The target is a DUF2007 domain-containing protein from Clostridia incertae sedis.

Target sequence: MLYCPRCSLLAEGTCPQCGGKVREPRENDPVLFARTDALHAAMLEPLLEEEQIPSSRGATVGAAFAMDGGMPMEEIRLYVPYGAYARALELLETIEGAPADEP

Starting binder sequence: PPSPAEREAAKQREIEILRRIVRRMGVLIAEWKQSRDPEMLRMLQQFHRGHANNLERNADSPEEREILRQIRAHLRQLQ

Predicted complex (target, then binder):
């Protein structure tokens, strides 16, 4: 797994967003780990803090990414250091990736 | 492919993560009781119902059954 420093994305070859060069990720590289809504971000950020994972937000515009269930919601991009990326994903997946009986 | 020991370690890690998140959901339920925000209620109900259904089908350890009891107690508060 490689890292695009321009887009803050993990990639295997070239950056899937900009096509640029990638490098080996470093522990403190900020990595985009979630595109979510404001409510889930407000829930995630205190959990990340409890786990001692620093996080930051990238701002984004409007309701381009509606949640399943029909309500338009603002997209929030959350970043964590690469060293904490796997742990941050586990928290996100538990909150958002509930099992098959989701309504 | 993961070994049996790796699968068991992953399961125990998933159980611990879920326990922590359910404990945090208790704090959010207390906040919801103050605000009565309907979006917060919907998110809390969806989370708890989804995990309750999964645990009812798949729980096979005392830790998972305890988490299920806590989830059910939370769902009673969300009515």
């Amino acid at each position: 797994m490689l890292y695009c420093p321009r887009c803050s994305l993990l990639a295997e070859g070239t950056c899937p967003q900009c096509g640029g060069k990638v490098r080996e990720p470093r522990e403190n590289d900020p990595v985009l780990f979630a595109r979510t809504d404001a409510l889930h971000a407000a829930m995630l950020e205190p959990l990340l803090e409890e786990e001692q994972i620093p996080s930051s937000r990238g701002a984004t515009v409007g309701a381009a990414f509606a949640m399943d269930g029909g309500m338009p919601m603002e997209e929030i991009r959350l970043y964590v250091p690469y060293g904490a990326y796997a742990r941050a994903l586990e928290l996100l997946e538990t909150i958002e990736g509930a099992p098959a009986d989701e309504p | 492919p993961p070994s049996p020991a790796e699968r068991e370690a992953a399961k125990q890690r998933e159980i611990e993560i879920l326990r922590r998140i359910v404990r945090r959901m208790g704090v959010l339920i207390a906040e919801w009781k103050q605000s009565r925000d309907p979006e917060m209620l919907r998110m809390l109900q969806q989370f708890h119902r989804g995990h309750a259904n999964n645990l009812e089908r798949n729980a096979d350890s005392p830790e998972e059954r305890e988490i299920l009891r806590q989830i059910r107690a939370h769902l009673r508060q969300l009515q």

All structures and binding outcomes described here were computed, and none was measured.

## Step 1: R20→M

In the binder's first helix, R20 lay against target E51 and formed a salt bridge with it. R20→M came out behind the starting design in the prediction and was dropped. The variant could not be placed reliably, perhaps because this design depended on the charge pair.

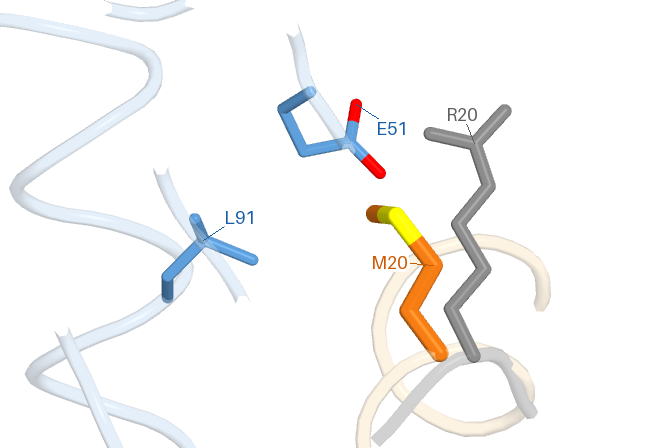
R20→M near target E51 and L91, overlaid on the earlier pose, with the old side chain gray, the new one orange and target residues blue. In every panel, a dashed line is a polar contact in that particular model; the discussion ignores those that don't recur across predictions.

## Step 2: M43→A

Binder M43, in the second helix, rested on target L39, H40 and M43. Predicted affinity increased greatly with M43→A, which became the running best. The alanine only grazed target L39, and the binder shifted. Its I17 reached target L91, L18 reached T94, and R20 hydrogen-bonded to the L47 backbone, while contacts from binder R24 to L47, H51 to T94 and N54 to P99 were lost. Removing the long methionine may have let the helices settle more favorably.

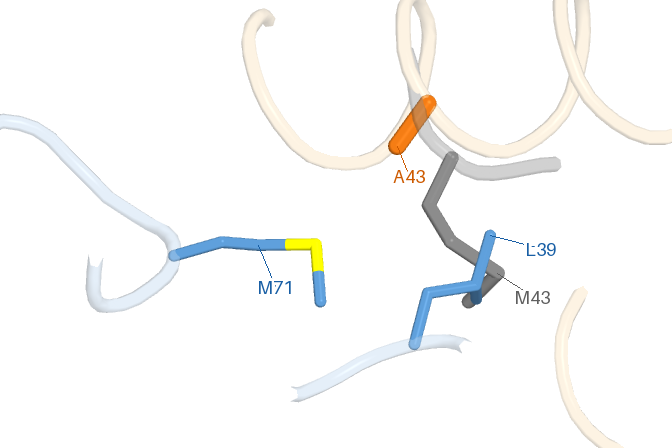
Binder M43→A near target L39 and M71, with the old binder overlaid on the new pose.

## Step 3: H51→Y

H51, in the binder's second helix, now touched target I95 and hydrogen-bonded to its backbone. H51→Y was predicted to destabilize the complex severely and was discarded. No dependable pose emerged; the longer tyrosine probably could not reproduce that hydrogen bond.

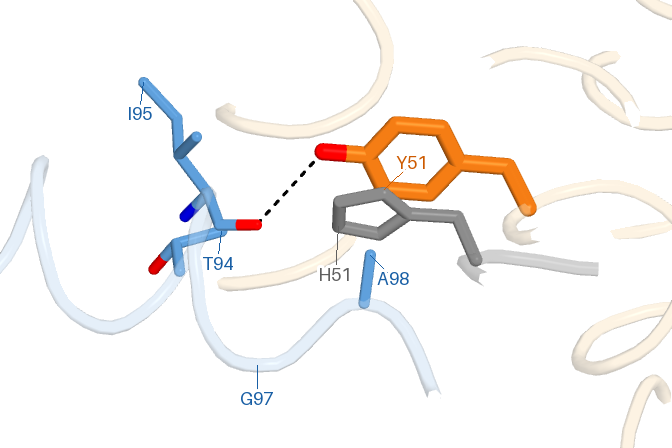
H51→Y beside target T94, I95, G97 and A98.

## Step 4: L28→F

Binder L28 sat in the first helix against target A42 and M43. L28→F came out far behind in the prediction and was not kept. Its placement was uncertain, but a rigid ring may fit poorly so close to the target helix.

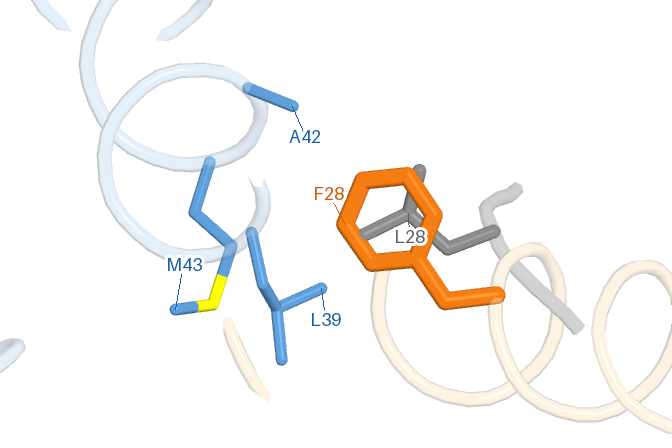
L28→F beside target L39, A42 and M43.

## Step 5: E39→S

E39, in the binder's second helix, touched target G70. E39→S was predicted to be harmless but brought no gain, so the running best stood. Serine made no lasting contact, suggesting that the contact with G70 contributed little.

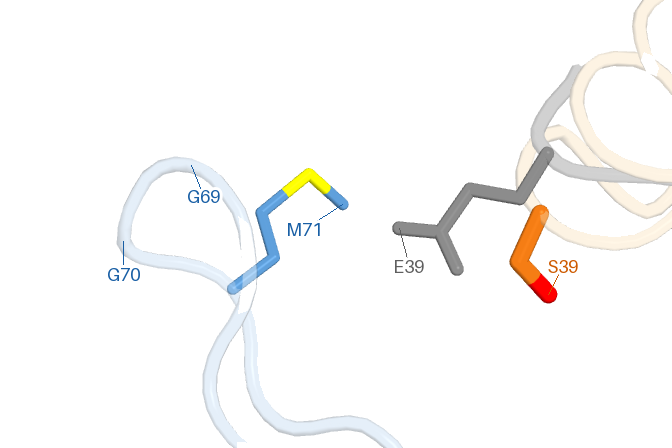
E39→S near target G69, G70 and M71.

## Step 6: E14→Y + R20→M + M40→L

In the first helix, binder E14 skimmed target T94, P99 and A100. Binder R20 formed salt bridges with E50 and E51, lay on L47 and hydrogen-bonded to its backbone. Binder M40, in the second helix, had no persistent contact.

Together the mutations were predicted to stabilize the complex, and all were carried forward. Y14 packed against target T94, M20 lay on L47 and E50, and L40 still made no regular contact. Binder R13 gained a salt bridge to E51, R24 regained L47, and E16 came near the like-charged E51. New packing and the R13 bridge may have offset the loss of R20, which was unfavorable in step 1, but no single mutation can be credited.

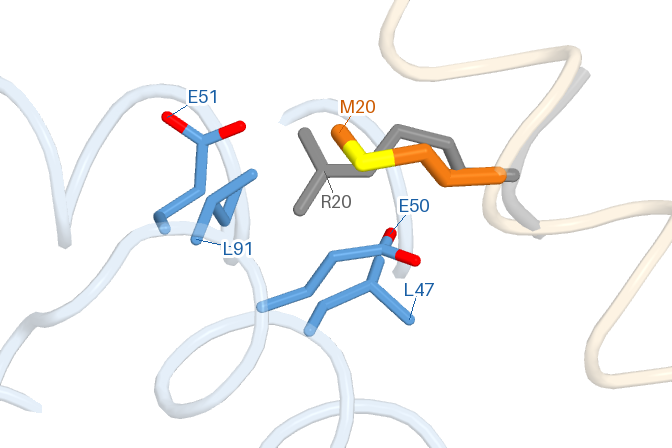
R20→M among target L47, E50, E51 and L91.

## Step 7: F47→H

From the second helix, binder F47 contacted target L39, M43 and I95. Predicted affinity decreased sharply with F47→H, which was set aside. The model found no reliable arrangement, and the polar imidazole was probably a poor match for these hydrophobic partners.

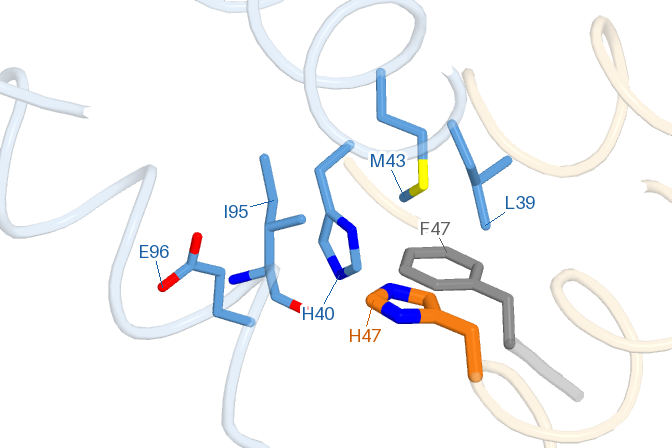
F47→H near target L39, H40, M43, I95 and E96.

## Step 8: R23→P

Binder R23, in the first helix, formed a salt bridge with target E50. R23→P was predicted to be very harmful and was rejected. Proline made no stable contact and the binder moved. Its Y14, M20 and I21 gained target P99, E51 and L47, respectively, but Y14 and L18 left T94, and R13 lost E51. Besides removing the charge, proline probably distorted the helix.

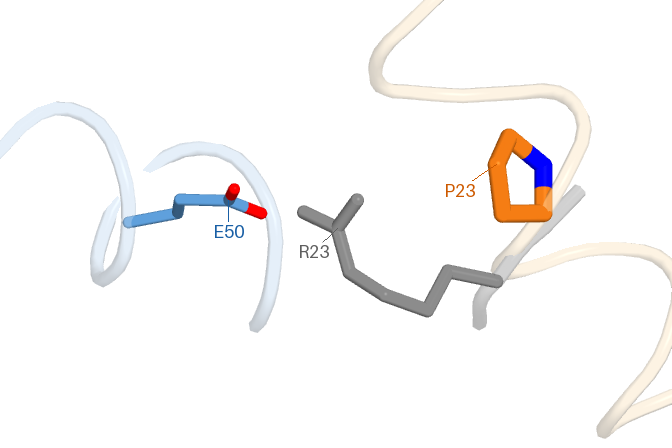
R23→P opposite target E50.

## Step 9: R13→L + M20→F + L28→T

Along the binder's first helix, R13 bridged to target E51 and E90, M20 covered L47 and E50, and L28 touched M43. The combination fell far behind the running best in the prediction and was dropped. With no trustworthy pose, lost salt bridges, added bulk and a polar threonine all remained possible causes.

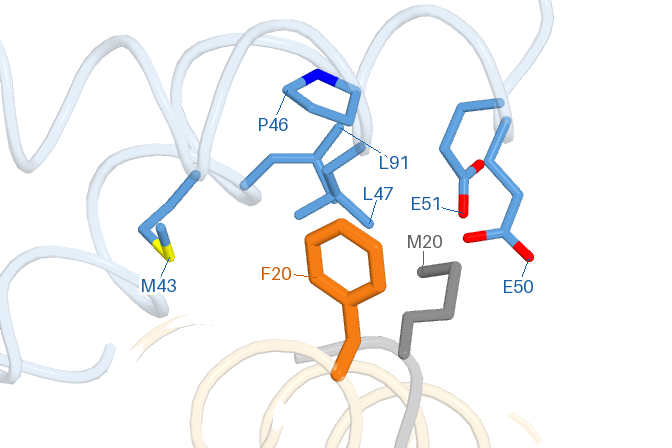
M20→F among target M43, P46, L47, E50, E51 and L91.

## Step 10: R13→H + I21→W + F47→W

Binder R13 paired with target E51 and E90, I21 in the first helix rested on M43, T94 and I95, and F47 met L39, M43 and I95. These mutations were predicted to destabilize the complex greatly and were not retained. The binding geometry was unresolved. Mostly neutral histidine may have weakened the charge pairing, or the tryptophans together may have crowded the interface.

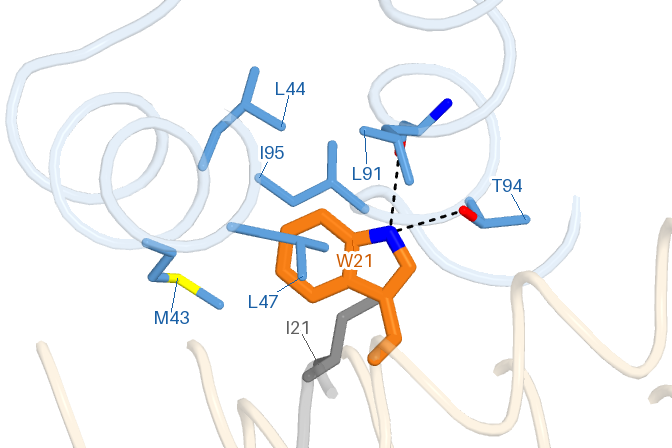
I21→W among target M43, L44, L47, L91, T94 and I95.

## Step 11: R23→Y + M25→Y + F47→I

Binder R23 paired with target E50, M25 in the first helix brushed M43, and F47 lay on L39, M43 and I95. Predicted affinity decreased steeply, leaving the running best unchanged. No credible pose was obtained. Losing the E50 salt bridge plausibly contributed, although the individual effects could not be separated.

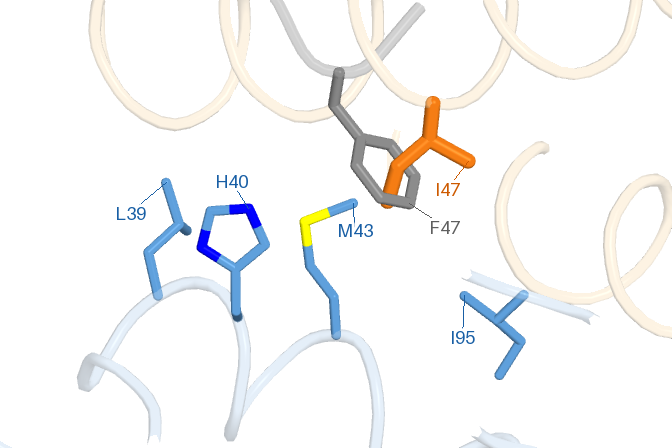
F47→I near target L39, H40, M43 and I95.

## Step 12: I21→W + A43→L + F47→L

Binder I21 touched target M43, T94 and I95, binder A43 grazed L39, and binder F47 spanned L39, M43 and I95. The variant came out about level in the prediction and was not adopted.

W21 contacted target I95, L43 reached L39 and H40, and the new leucine at binder position 47 touched target M43. Binder I17, M20 and L40 gained I95, E51 and L39, respectively, while R24 lost A42 and M43. The hydrophobic residues seemed to compensate for one another, with the smaller residue at 47 perhaps making room for its enlarged neighbors.

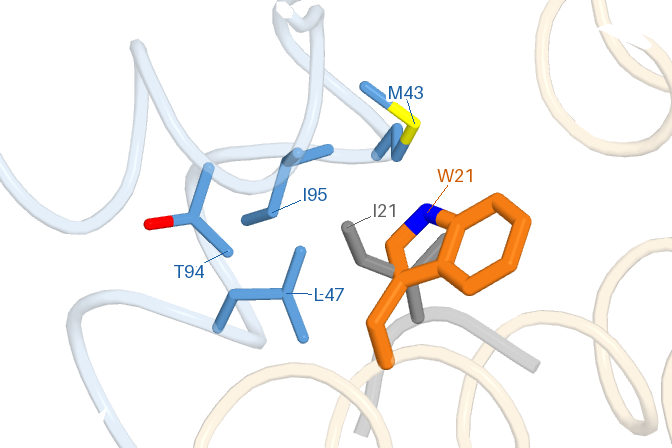
I21→W beside target M43, L47, T94 and I95.

## Step 13: R13→Y + R24→Y + F47→L

Binder R24, in the first helix, hydrogen-bonded to the target A42 backbone and lay along M43, P46 and L47. Binder R13 paired with E51 and E90, and F47 touched L39, M43 and I95. The set was predicted to be highly harmful and was discarded. The binder's position was indeterminate. Since F47→L was tolerated in step 12, the cause may have been the tyrosines or the absence of compensating hydrophobic changes.

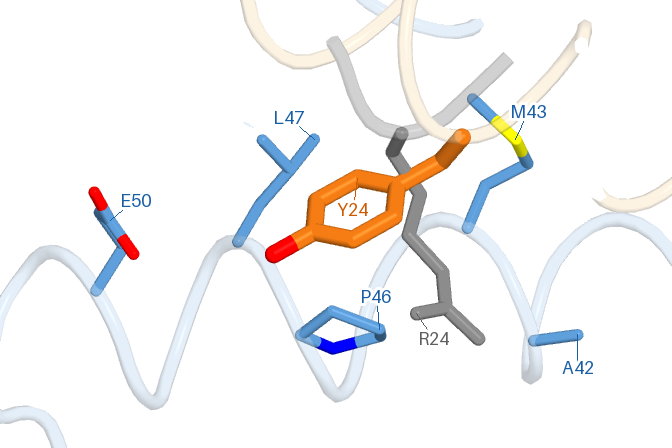
R24→Y near target A42, M43, P46, L47 and E50.

## Step 14: R23→E

The running best retained the salt bridge from binder R23 to target E50. Predicted affinity decreased with R23→E, and arginine was kept. Glutamate found no steady partner, and binder R24 lost its hydrogen bond to A42. An attraction to E50 had probably given way to repulsion.

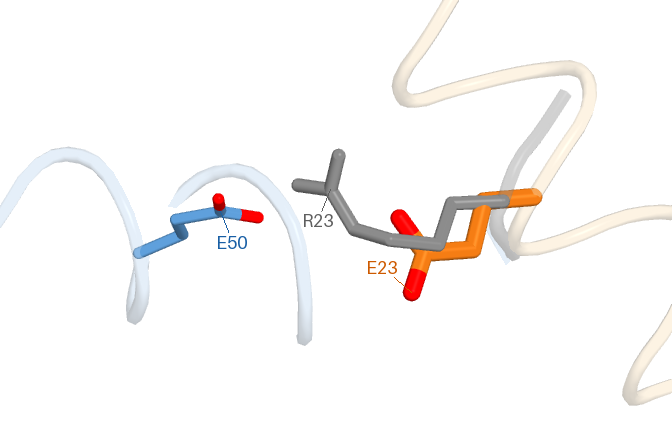
R23→E opposite target E50.

## Step 15: F47→N

The ring of binder F47 rested on target L39, M43 and I95. F47→N came out far behind in the prediction and was abandoned. The pose was unreliable, and a small polar amide presumably covered this nonpolar patch poorly.

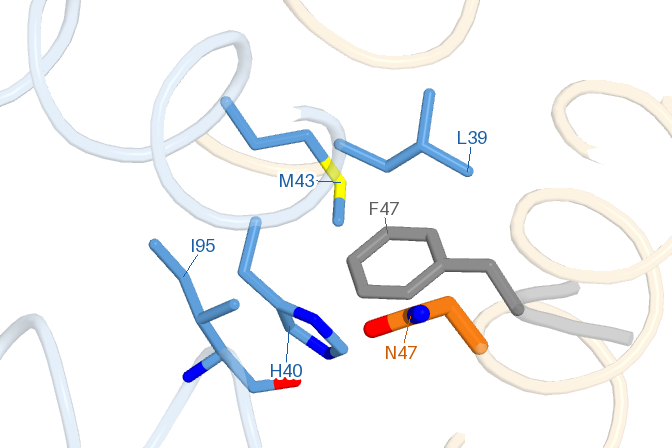
F47→N near target L39, H40, M43 and I95.

## Step 16: F47→T

F47→T replaced the same binder ring, which contacted target L39, M43 and I95. The mutation was predicted to destabilize the complex strongly, so phenylalanine stayed. Again no clear pose emerged; threonine was probably too short and polar for the site.

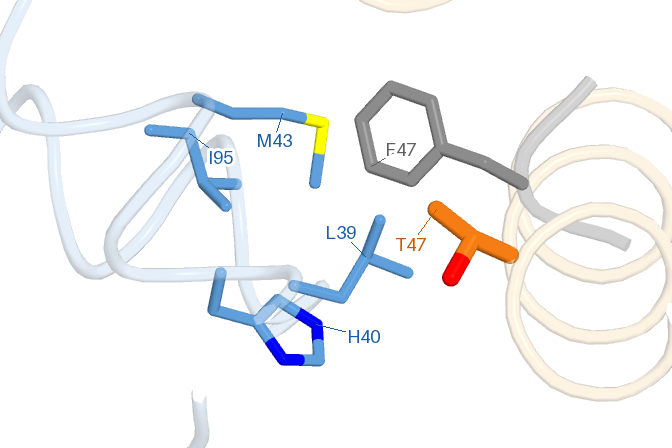
F47→T near target L39, H40, M43 and I95.

## Step 17: R24→Q

Binder R24 hydrogen-bonded to the target A42 backbone and packed along M43, P46 and L47. R24→Q was predicted to be helpful and became the running best. Glutamine kept the same contacts, so these did not explain the gain. A neutral amide may be less costly than a charge to bury against this nonpolar surface.

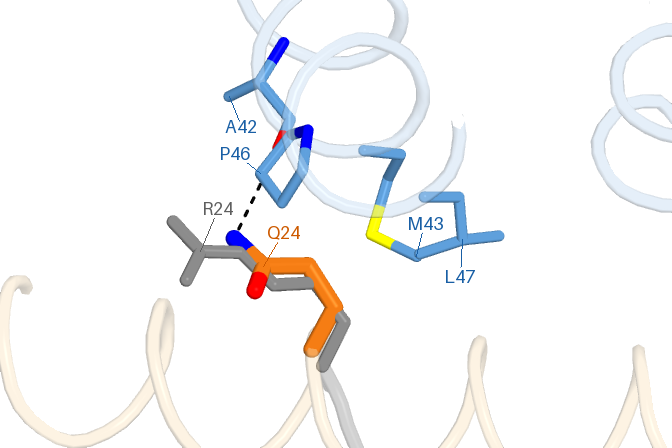
R24→Q beside target A42, M43, P46 and L47.

## Final design and target preferences

The best design overall carried E14→Y + R20→M + R24→Q + M40→L + M43→A. It came out far ahead of the start in the prediction, with a confidently modelled interface.

Final binder sequence: PPSPAEREAAKQRYIEILRMIVRQMGVLIAEWKQSRDPELLRALQQFHRGHANNLERNADSPEEREILRQIRAHLRQLQ

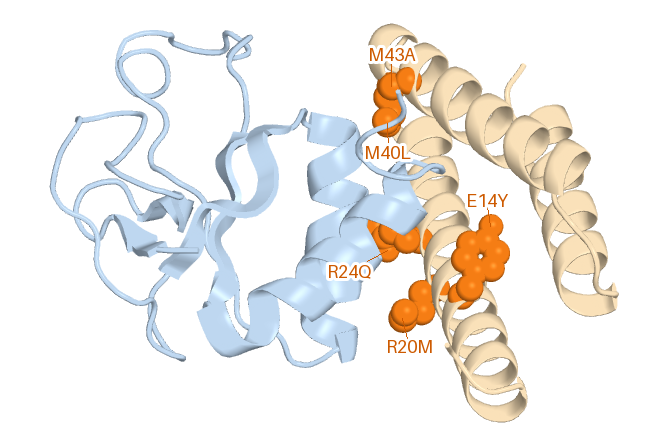
The final complex, with the target pale blue, the binder pale orange and the mutated side chains as orange spheres.

The predictions favored hydrophobic coverage of the target's helical face: binder F47 on L39, M43 and I95, L28 on A42 and M43, and I21 on M43, T94 and I95. Binder I17, L18 and Y14 extended this packing around T94, while M20 covered L47, although Y14 and M20 were favored only within a combination. Alanine was preferred to methionine at binder position 43.

Among polar residues, the predictions favored binder Q24 and H51, which hydrogen-bonded to the target backbone at A42 and I95, and a positive R23 facing E50. Binder R13 paired with E51 and E90, and every variant replacing it fared much worse, though always alongside other mutations.

The predictions disfavored polar residues at binder position 47, proline or glutamate at 23, phenylalanine at 28 and tyrosine at 51. Tryptophan at 21 and leucine at 47 were tolerated only together with leucine at 43, and brought no predicted gain.